Q: The target is a DUF779 domain-containing protein from Actinomycetes.

Target sequence: MDPRTLTPRERAVLDALLAAADADGLHTQAGLVRVVEGCPCGCPTIGFTEAAGRRMTVAVDATVTGTHDTLFLYTFDGELGGIEYAAIDERPAEFPAPERLEITVPHTRQ

Starting binder: SLYQRRVIVILENTIRRLNKKGYSLDEILELANKLAKNYGFEGVESMLIDKIGEVEAEPKPKQ

This is the structural model for those sequences.
């Protein structure tokens, strides 16, 4: 697909996830990303860059309030990779509003 | 495959979240299997059971 700008909802969700992140390099990238991949099944999942054989790392995780669904920001080797909607209970066409997200950062070594 | 590897990361993340919330093995298996089917994977119960066991064996966070 041709690169597009993020929708207001997509931008709001990305910003909320990044506000929870403790990674300054990701904030710098956030102003530069375009959506270059979408979900063919109509789910709200978006990609900012191709994996190109790189491992997906979950940088910020969120639970959608009142559901078992999750939404997470992932990276490829420190580059913003995308936002995945992992649907169990719901099949939304858009990301939920940031107010519905219970955001956590995965445990890391200190 | 790259797609399969991606889905495994997604499933592991979900299993960890459900385990942290105190769901039983049977509950996690049911929910993770539902998620796997949504990504086009069926018949993966054995792999999911192994992943759940790995997550349950991980050291607990400090309190």
């Amino acid at each position: 697909m041709d690169p597009r700008t993020l929708t207001p909802r997509e931008r709001a969700v990305l910003d909320a996830l990044l506000a929870a992140a403790d990674a300054d390099g990701l904030h710098t990238q956030a102003g530069l990303v375009r959506v270059v991949e979408g979900c063919p099944c109509g789910c709200p999942t978006i990609g900012f860059t191709e994996a190109a054989g790189r491992r997906m790392t979950v940088a910020v995780d969120a639970t959608v309030t009142g559901t078992h669904d999750t939404l997470f920001l992932y990276t490829f080797d420190g580059e913003l990779g995308g936002i995945e909607y992992a649907a169990i209970d719901e099949r939304p066409a858009e990301f939920p509003a940031p107010e519905r997200l219970e955001i956590t950062v995965p445990h890391t070594r200190q | 495959s790259l797609y399969q590897r991606r889905v495994i990361v997604i499933l592991e993340n979900t299993i960890r979240r459900l385990n942290k919330k105190g769901y039983s093995l049977d509950e996690i298996l049911e929910l993770a299997n539902k998620l796997a089917k949504n990504y086009g994977f069926e018949g993966v119960e054995s792999m999911l059971i192994d992943k759940i066991g790995e997550v349950e064996a991980e050291p607990k966070p400090k309190q």

A: Every structure here is predicted, and every binding outcome is computed from those structures rather than measured.

Q: What does L35I do in the binder's second helix?

A: The calculation disfavors it. Leu35 packs against target Ala86, Ala87 and Ile88, whereas isoleucine keeps only Ile88. Branching nearer the backbone probably fits this patch less well.

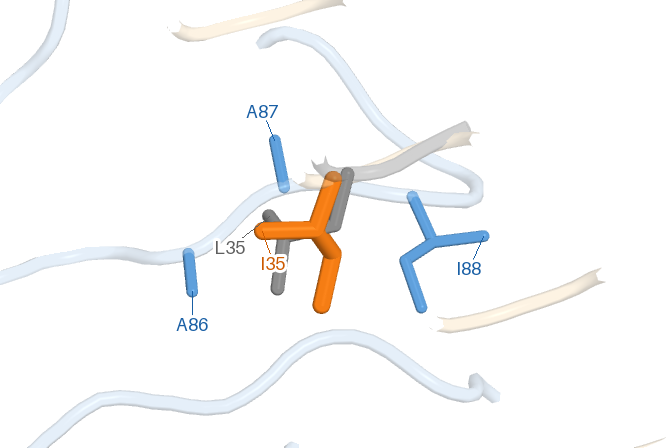
L35I beside target Ala86, Ala87 and Ile88, with the old side chain gray, the new one orange and target residues blue. Each close-up shows one of several predicted models, with close polar atoms joined by dashes; a bond that most other predictions lack is treated as absent in the text.

Q: And L35F?

A: It is strongly disfavored. No reliable binding arrangement emerges, perhaps because the ring is too bulky for leucine's place.

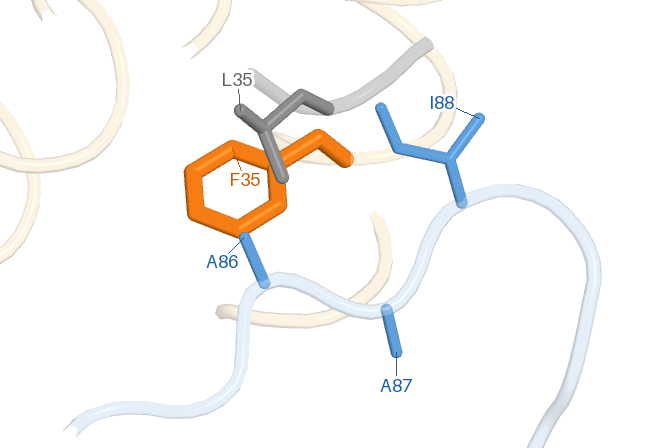
L35F beside target Ala86, Ala87 and Ile88.

Q: What about N13V+L31Y, one in each helix?

A: This mutant is disfavored. Val13 adds packing on target Phe72 but cannot make asparagine's hydrogen bond to target Asp61. Tyr31 keeps leucine's partners, target His68 and Ile88, and hydrogen-bonds to the histidine. Either mutation could be responsible.

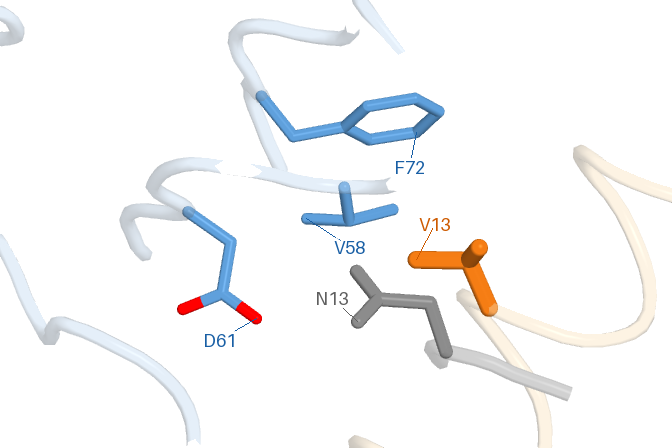
N13V beside target Val58, Asp61 and Phe72.

Q: How does L18V fare in the first helix?

A: The calculation disfavors it. Neither side chain holds a steady target contact, though binder Tyr39 stops packing on target Glu84. The effect may be indirect, as valine suits helices less well.

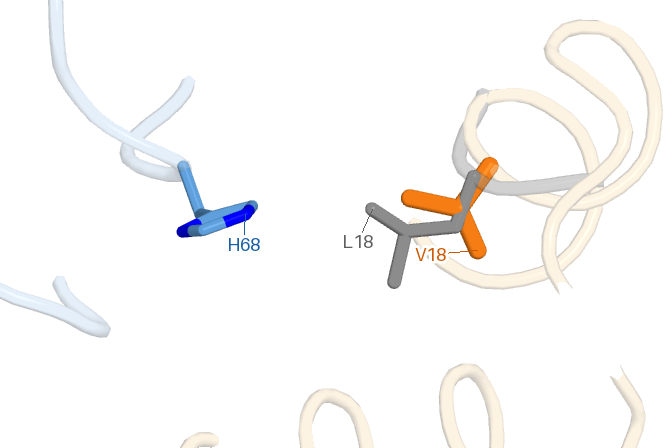
L18V near target His68.

Q: And R17Q, in the same helix?

A: It is favored and becomes the incumbent. Arginine hydrogen-bonds to the backbone of target His68 and packs on Thr70. Glutamine instead lies against target Asp61 and Thr70, while binder Asn13 gains target Phe72. The shorter polar side chain may settle more easily here.

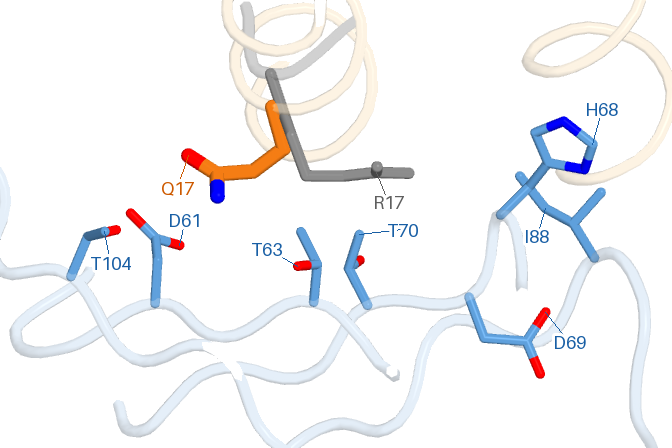
R17Q with target Asp61, His68 and Thr70.

Q: What comes of Q17Y+L35V?

A: The pair is strongly disfavored. Tyr17 trades target Asp61 for packing and a hydrogen bond at Thr63. Val35, like isoleucine, loses target Ala86 and Ala87, a plausible but unisolated cost.

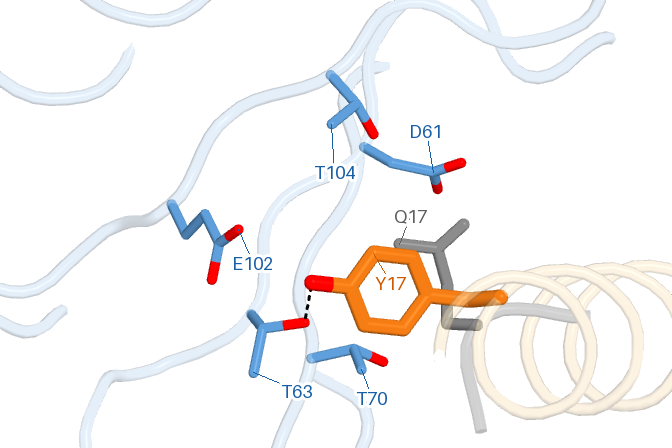
Q17Y with target Asp61, Thr63 and Thr70.

Q: And N13S+L18G+K21R, along the first helix?

A: The calculation strongly disfavors them and finds no dependable placement. Serine shortens the side chain that meets target Val58, Asp61 and Phe72, and glycine may loosen the helix. Binder Lys21 only grazes the target to begin with.

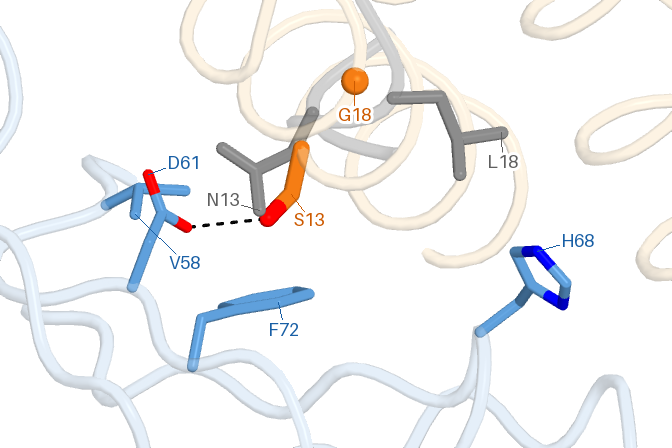
N13S and L18G with target Val58, Asp61, His68 and Phe72.

Q: What does L31V do?

A: It is disfavored. Valine still touches target His68 and Ile88, but binder Tyr39 loses its hydrogen bond to the backbone of target Tyr85. Valine's poor helix propensity may contribute.

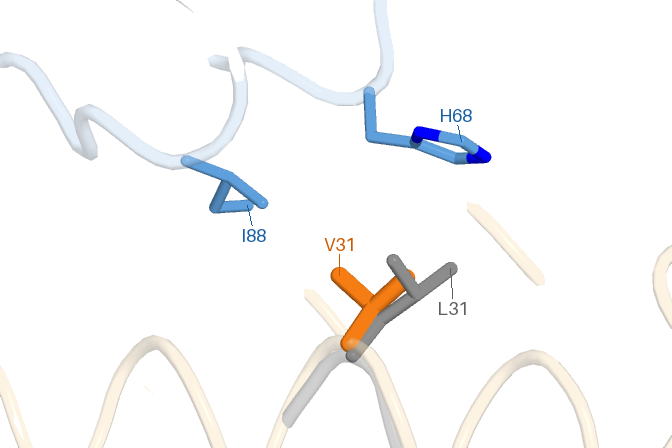
L31V beside target His68 and Ile88.

Q: How about I10F+N13D+Y39L?

A: This mutant is strongly disfavored, and its placement is uncertain. Phe10 adds bulk by target Phe72, Asp13 puts a negative charge near target Asp61, and Leu39 lacks the hydroxyl of a tyrosine that bonds to target Glu84 and Tyr85. Any could hurt.

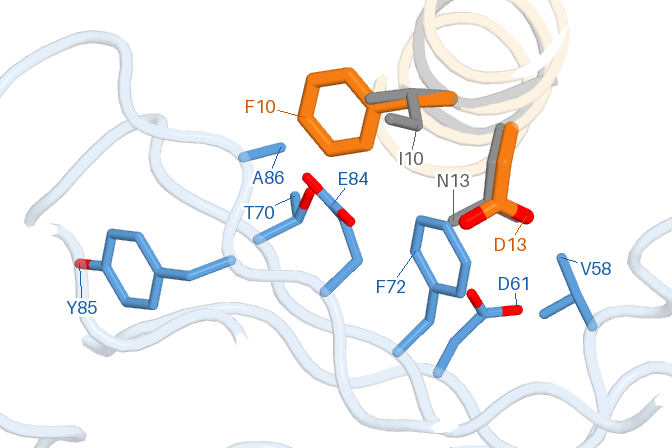
I10F and N13D laid onto the earlier design's pose, with target Asp61, Phe72 and Glu84.

Q: And Y23T, in the loop between the binder's helices?

A: The calculation is indifferent, so the incumbent stays. Tyrosine's packing and hydrogen bond with target His68 disappear, but binder Leu18 now meets that histidine, possibly compensating.

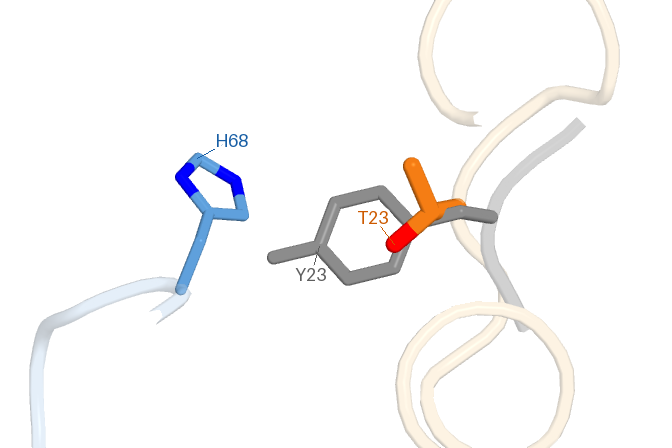
Y23T near target His68.

Q: What about L2P+N38Q?

A: The pair is neither favored nor disfavored. At the binder's tip, proline touches target Gly53 as leucine does. In the second helix, Gln38 keeps the hydrogen bond to the backbone of target Ala87 but drops the one to Arg91.

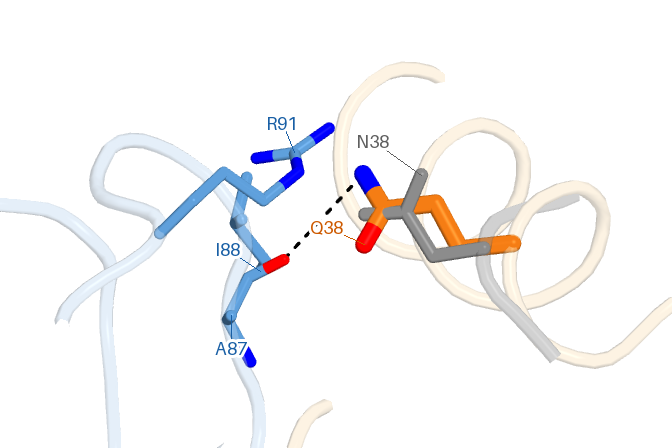
N38Q with target Ala87, Ile88 and Arg91.

Q: And G43K?

A: It is neutral in the calculation. Neither residue at this binder loop position makes a lasting target contact.

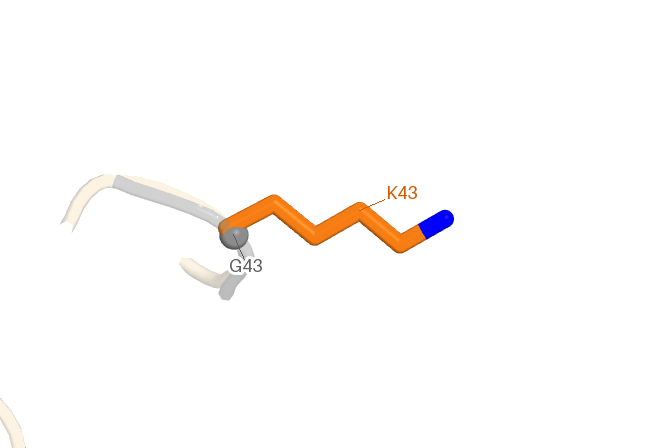
G43K, with no target residue close enough to draw.

Q: How does L18M+Y23K+L31N fare?

A: It comes out about level. Met18 brushes target His68 and Lys23 lets go of it, while Asn31 and binder Glu27 gain hydrogen bonds to it. That histidine seems to accept different partners.

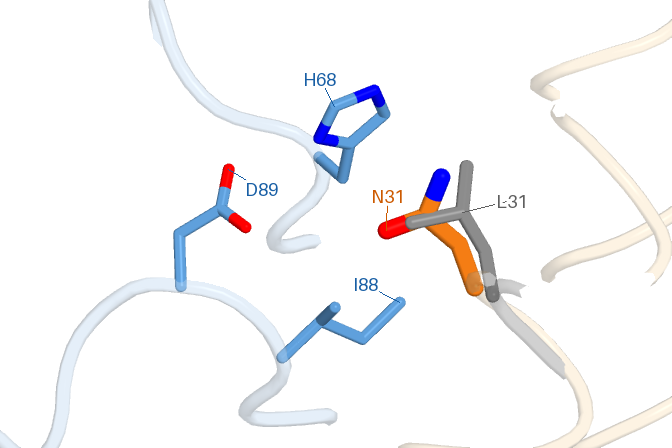
L31N with target His68, Ile88 and Asp89.

Q: And Y23F+L35K?

A: The calculation strongly disfavors this mutant, yielding no trustworthy complex. Since losing Tyr23 is tolerated elsewhere, suspicion falls on Lys35, which brings a charge to the nonpolar patch at target Ala86 to Ile88.

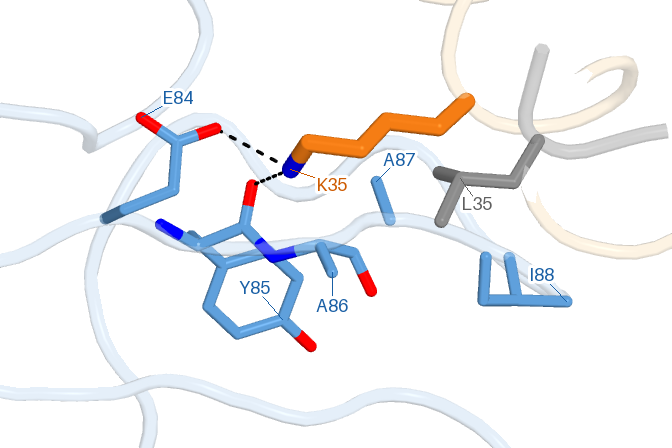
L35K beside target Ala86, Ala87 and Ile88.

Q: What does L2Y+L31A do?

A: It is favored and replaces the incumbent. Tyr2 extends leucine's contact with target Gly53 to Ala51 and Arg54, hydrogen-bonding to the latter's backbone. Ala31 keeps target Ile88 and leaves His68, which binder Leu18 picks up. Binder Thr14 gains a hydrogen bond to target Thr70, although binder Tyr23 and Tyr39 each lose a hydrogen bond. Neither mutation alone can be credited.

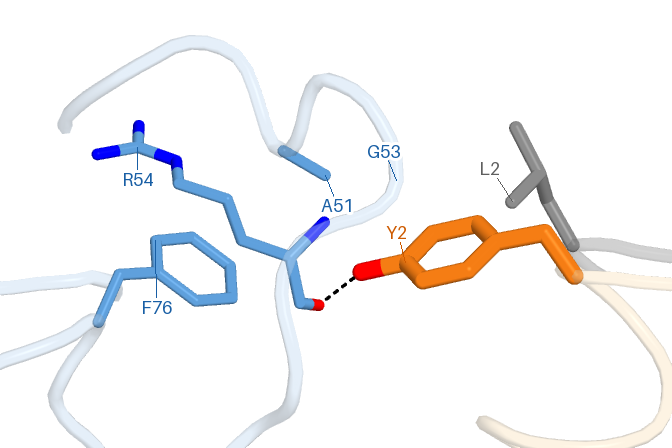
L2Y with target Ala51, Gly53 and Arg54.

Q: And Y2W+V9M+N13M?

A: These are strongly disfavored. Trp2 packs on target Ala51 and Ala52 without tyrosine's hydrogen bond, and Met9 keeps valine's partner, target Met56. Met13 loses target Phe72 and Asp61, and binder Gln17 also stops hydrogen-bonding to that aspartate. Stripping its polar partners may be costly.

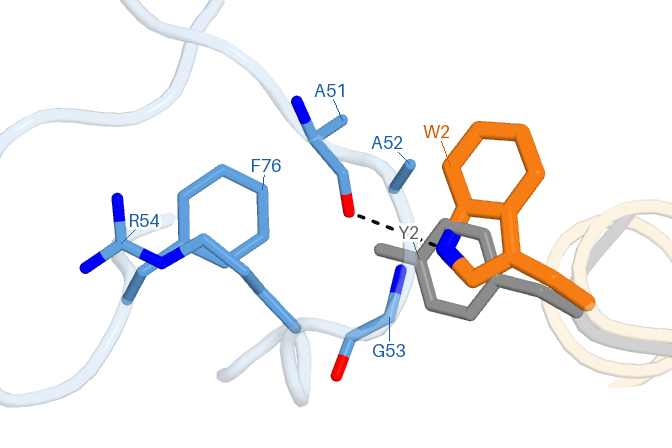
Y2W with target Ala51, Ala52, Gly53 and Arg54.

Q: What about R5N?

A: The calculation has no preference. Neither arginine nor asparagine at this first-helix position steadily engages the target.

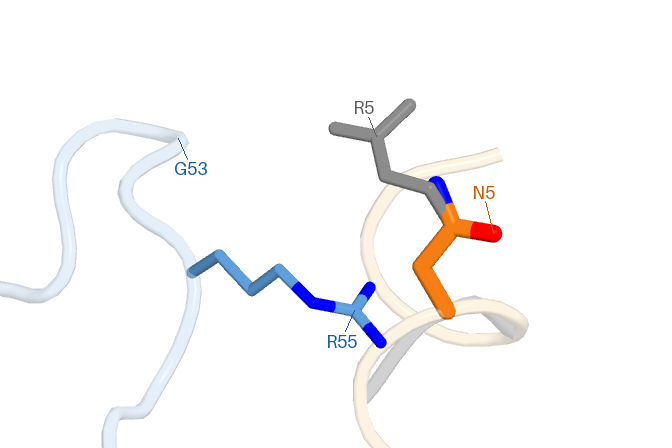
R5N near target Gly53 and Arg55.

Q: And I10K+K20Y+Q63N?

A: The calculation favors this mutant, making it the incumbent. Where Ile10 packs on target Phe72 and Glu84, lysine forms a salt bridge with Glu84, hydrogen-bonds to Thr45 and the Tyr85 backbone, and packs on Ala86. Tyr20 rests on target His107, where lysine only skims Thr104, and the binder's last residue, now Asn63, loses its faint touch on His107.

The binder also shifts, bringing its Tyr2 to target Glu37 and its Tyr3 to target Pro40. Lysine's charge and reach plausibly suit this polar site, but its share is not isolated.

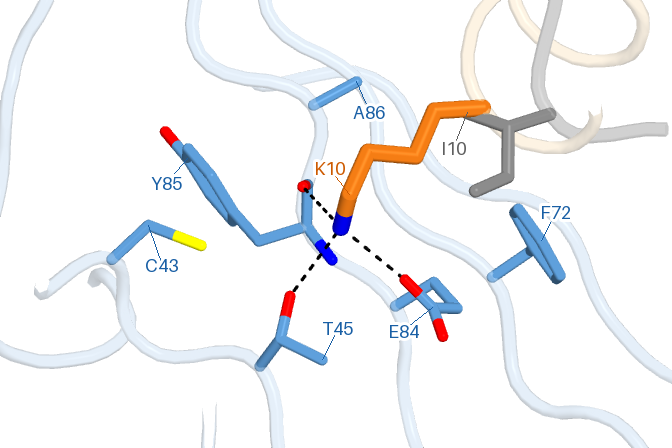
I10K with target Thr45, Phe72, Glu84, Tyr85 and Ala86.

Q: How does R6M+K10Q+L35F fare?

A: It is strongly disfavored, with no convincing docked structure. Met6 and Gln10 remove the charges behind salt bridges to target Glu37 and Glu84. L35F is already heavily disfavored alone, however, so the cost of losing those charges is unclear.

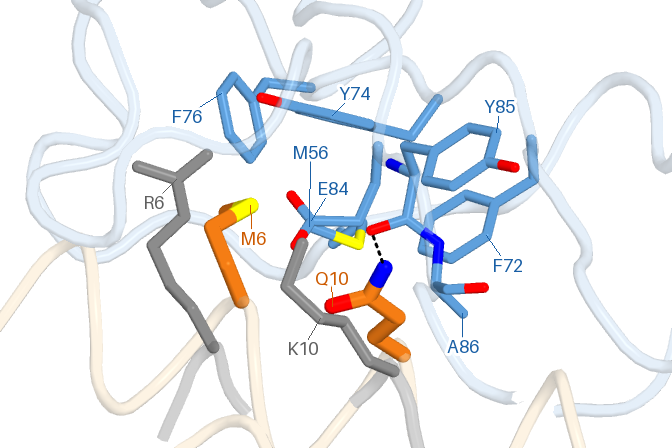
K10Q and R6M with target Met56, Glu84 and Tyr85.

Q: Which design is best overall?

A: The incumbent carrying L2Y+I10K+R17Q+K20Y+L31A+Q63N, which the calculation strongly favors over the start and models with a confident interface.

Final binder: SYYQRRVIVKLENTIRQLNYKGYSLDEILEAANKLAKNYGFEGVESMLIDKIGEVEAEPKPKN

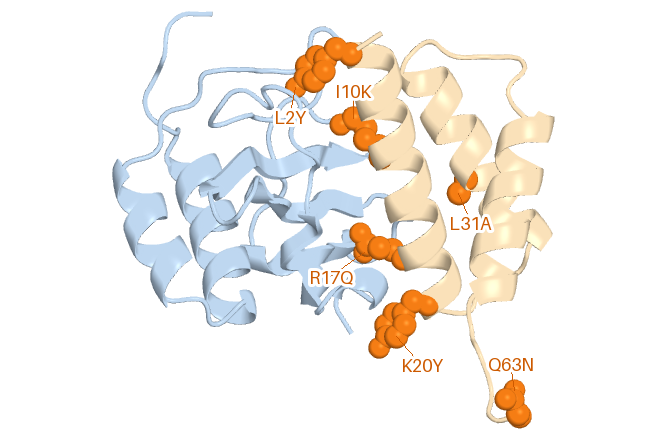
The final complex, with the target pale blue, the binder pale orange and side chains differing from the start as orange spheres.

Q: What does this target want from a binder?

A: The predictions favor a first helix matched to the target's acidic residues. Binder Arg6 and Lys10 offer positive charge to target Glu84, with Arg6 also reaching Glu37, while neutral, polar Asn13 and Gln17 hydrogen-bond to target Asp61. Binder Val9 supplies nonpolar packing on target Met56 and Phe72, and Thr14 a hydroxyl for target Thr70. Tyrosines at binder positions 2 and 20 engage target Glu37 and His107, though both arrive alongside other mutations.

In the second helix, the predictions favor leucine at 35, against target Ala86 and Ile88, and accommodate alanine at 31. Binder Asn38 and Tyr39 hydrogen-bond to the target backbone between Tyr85 and Ile88. Binder positions 5, 23 and 43 tolerate the substitutions tried.

The calculation disfavors isoleucine or phenylalanine at 35 and valine at 18 or 31. Every mutant replacing Asn13 is also disfavored, although none changes it alone.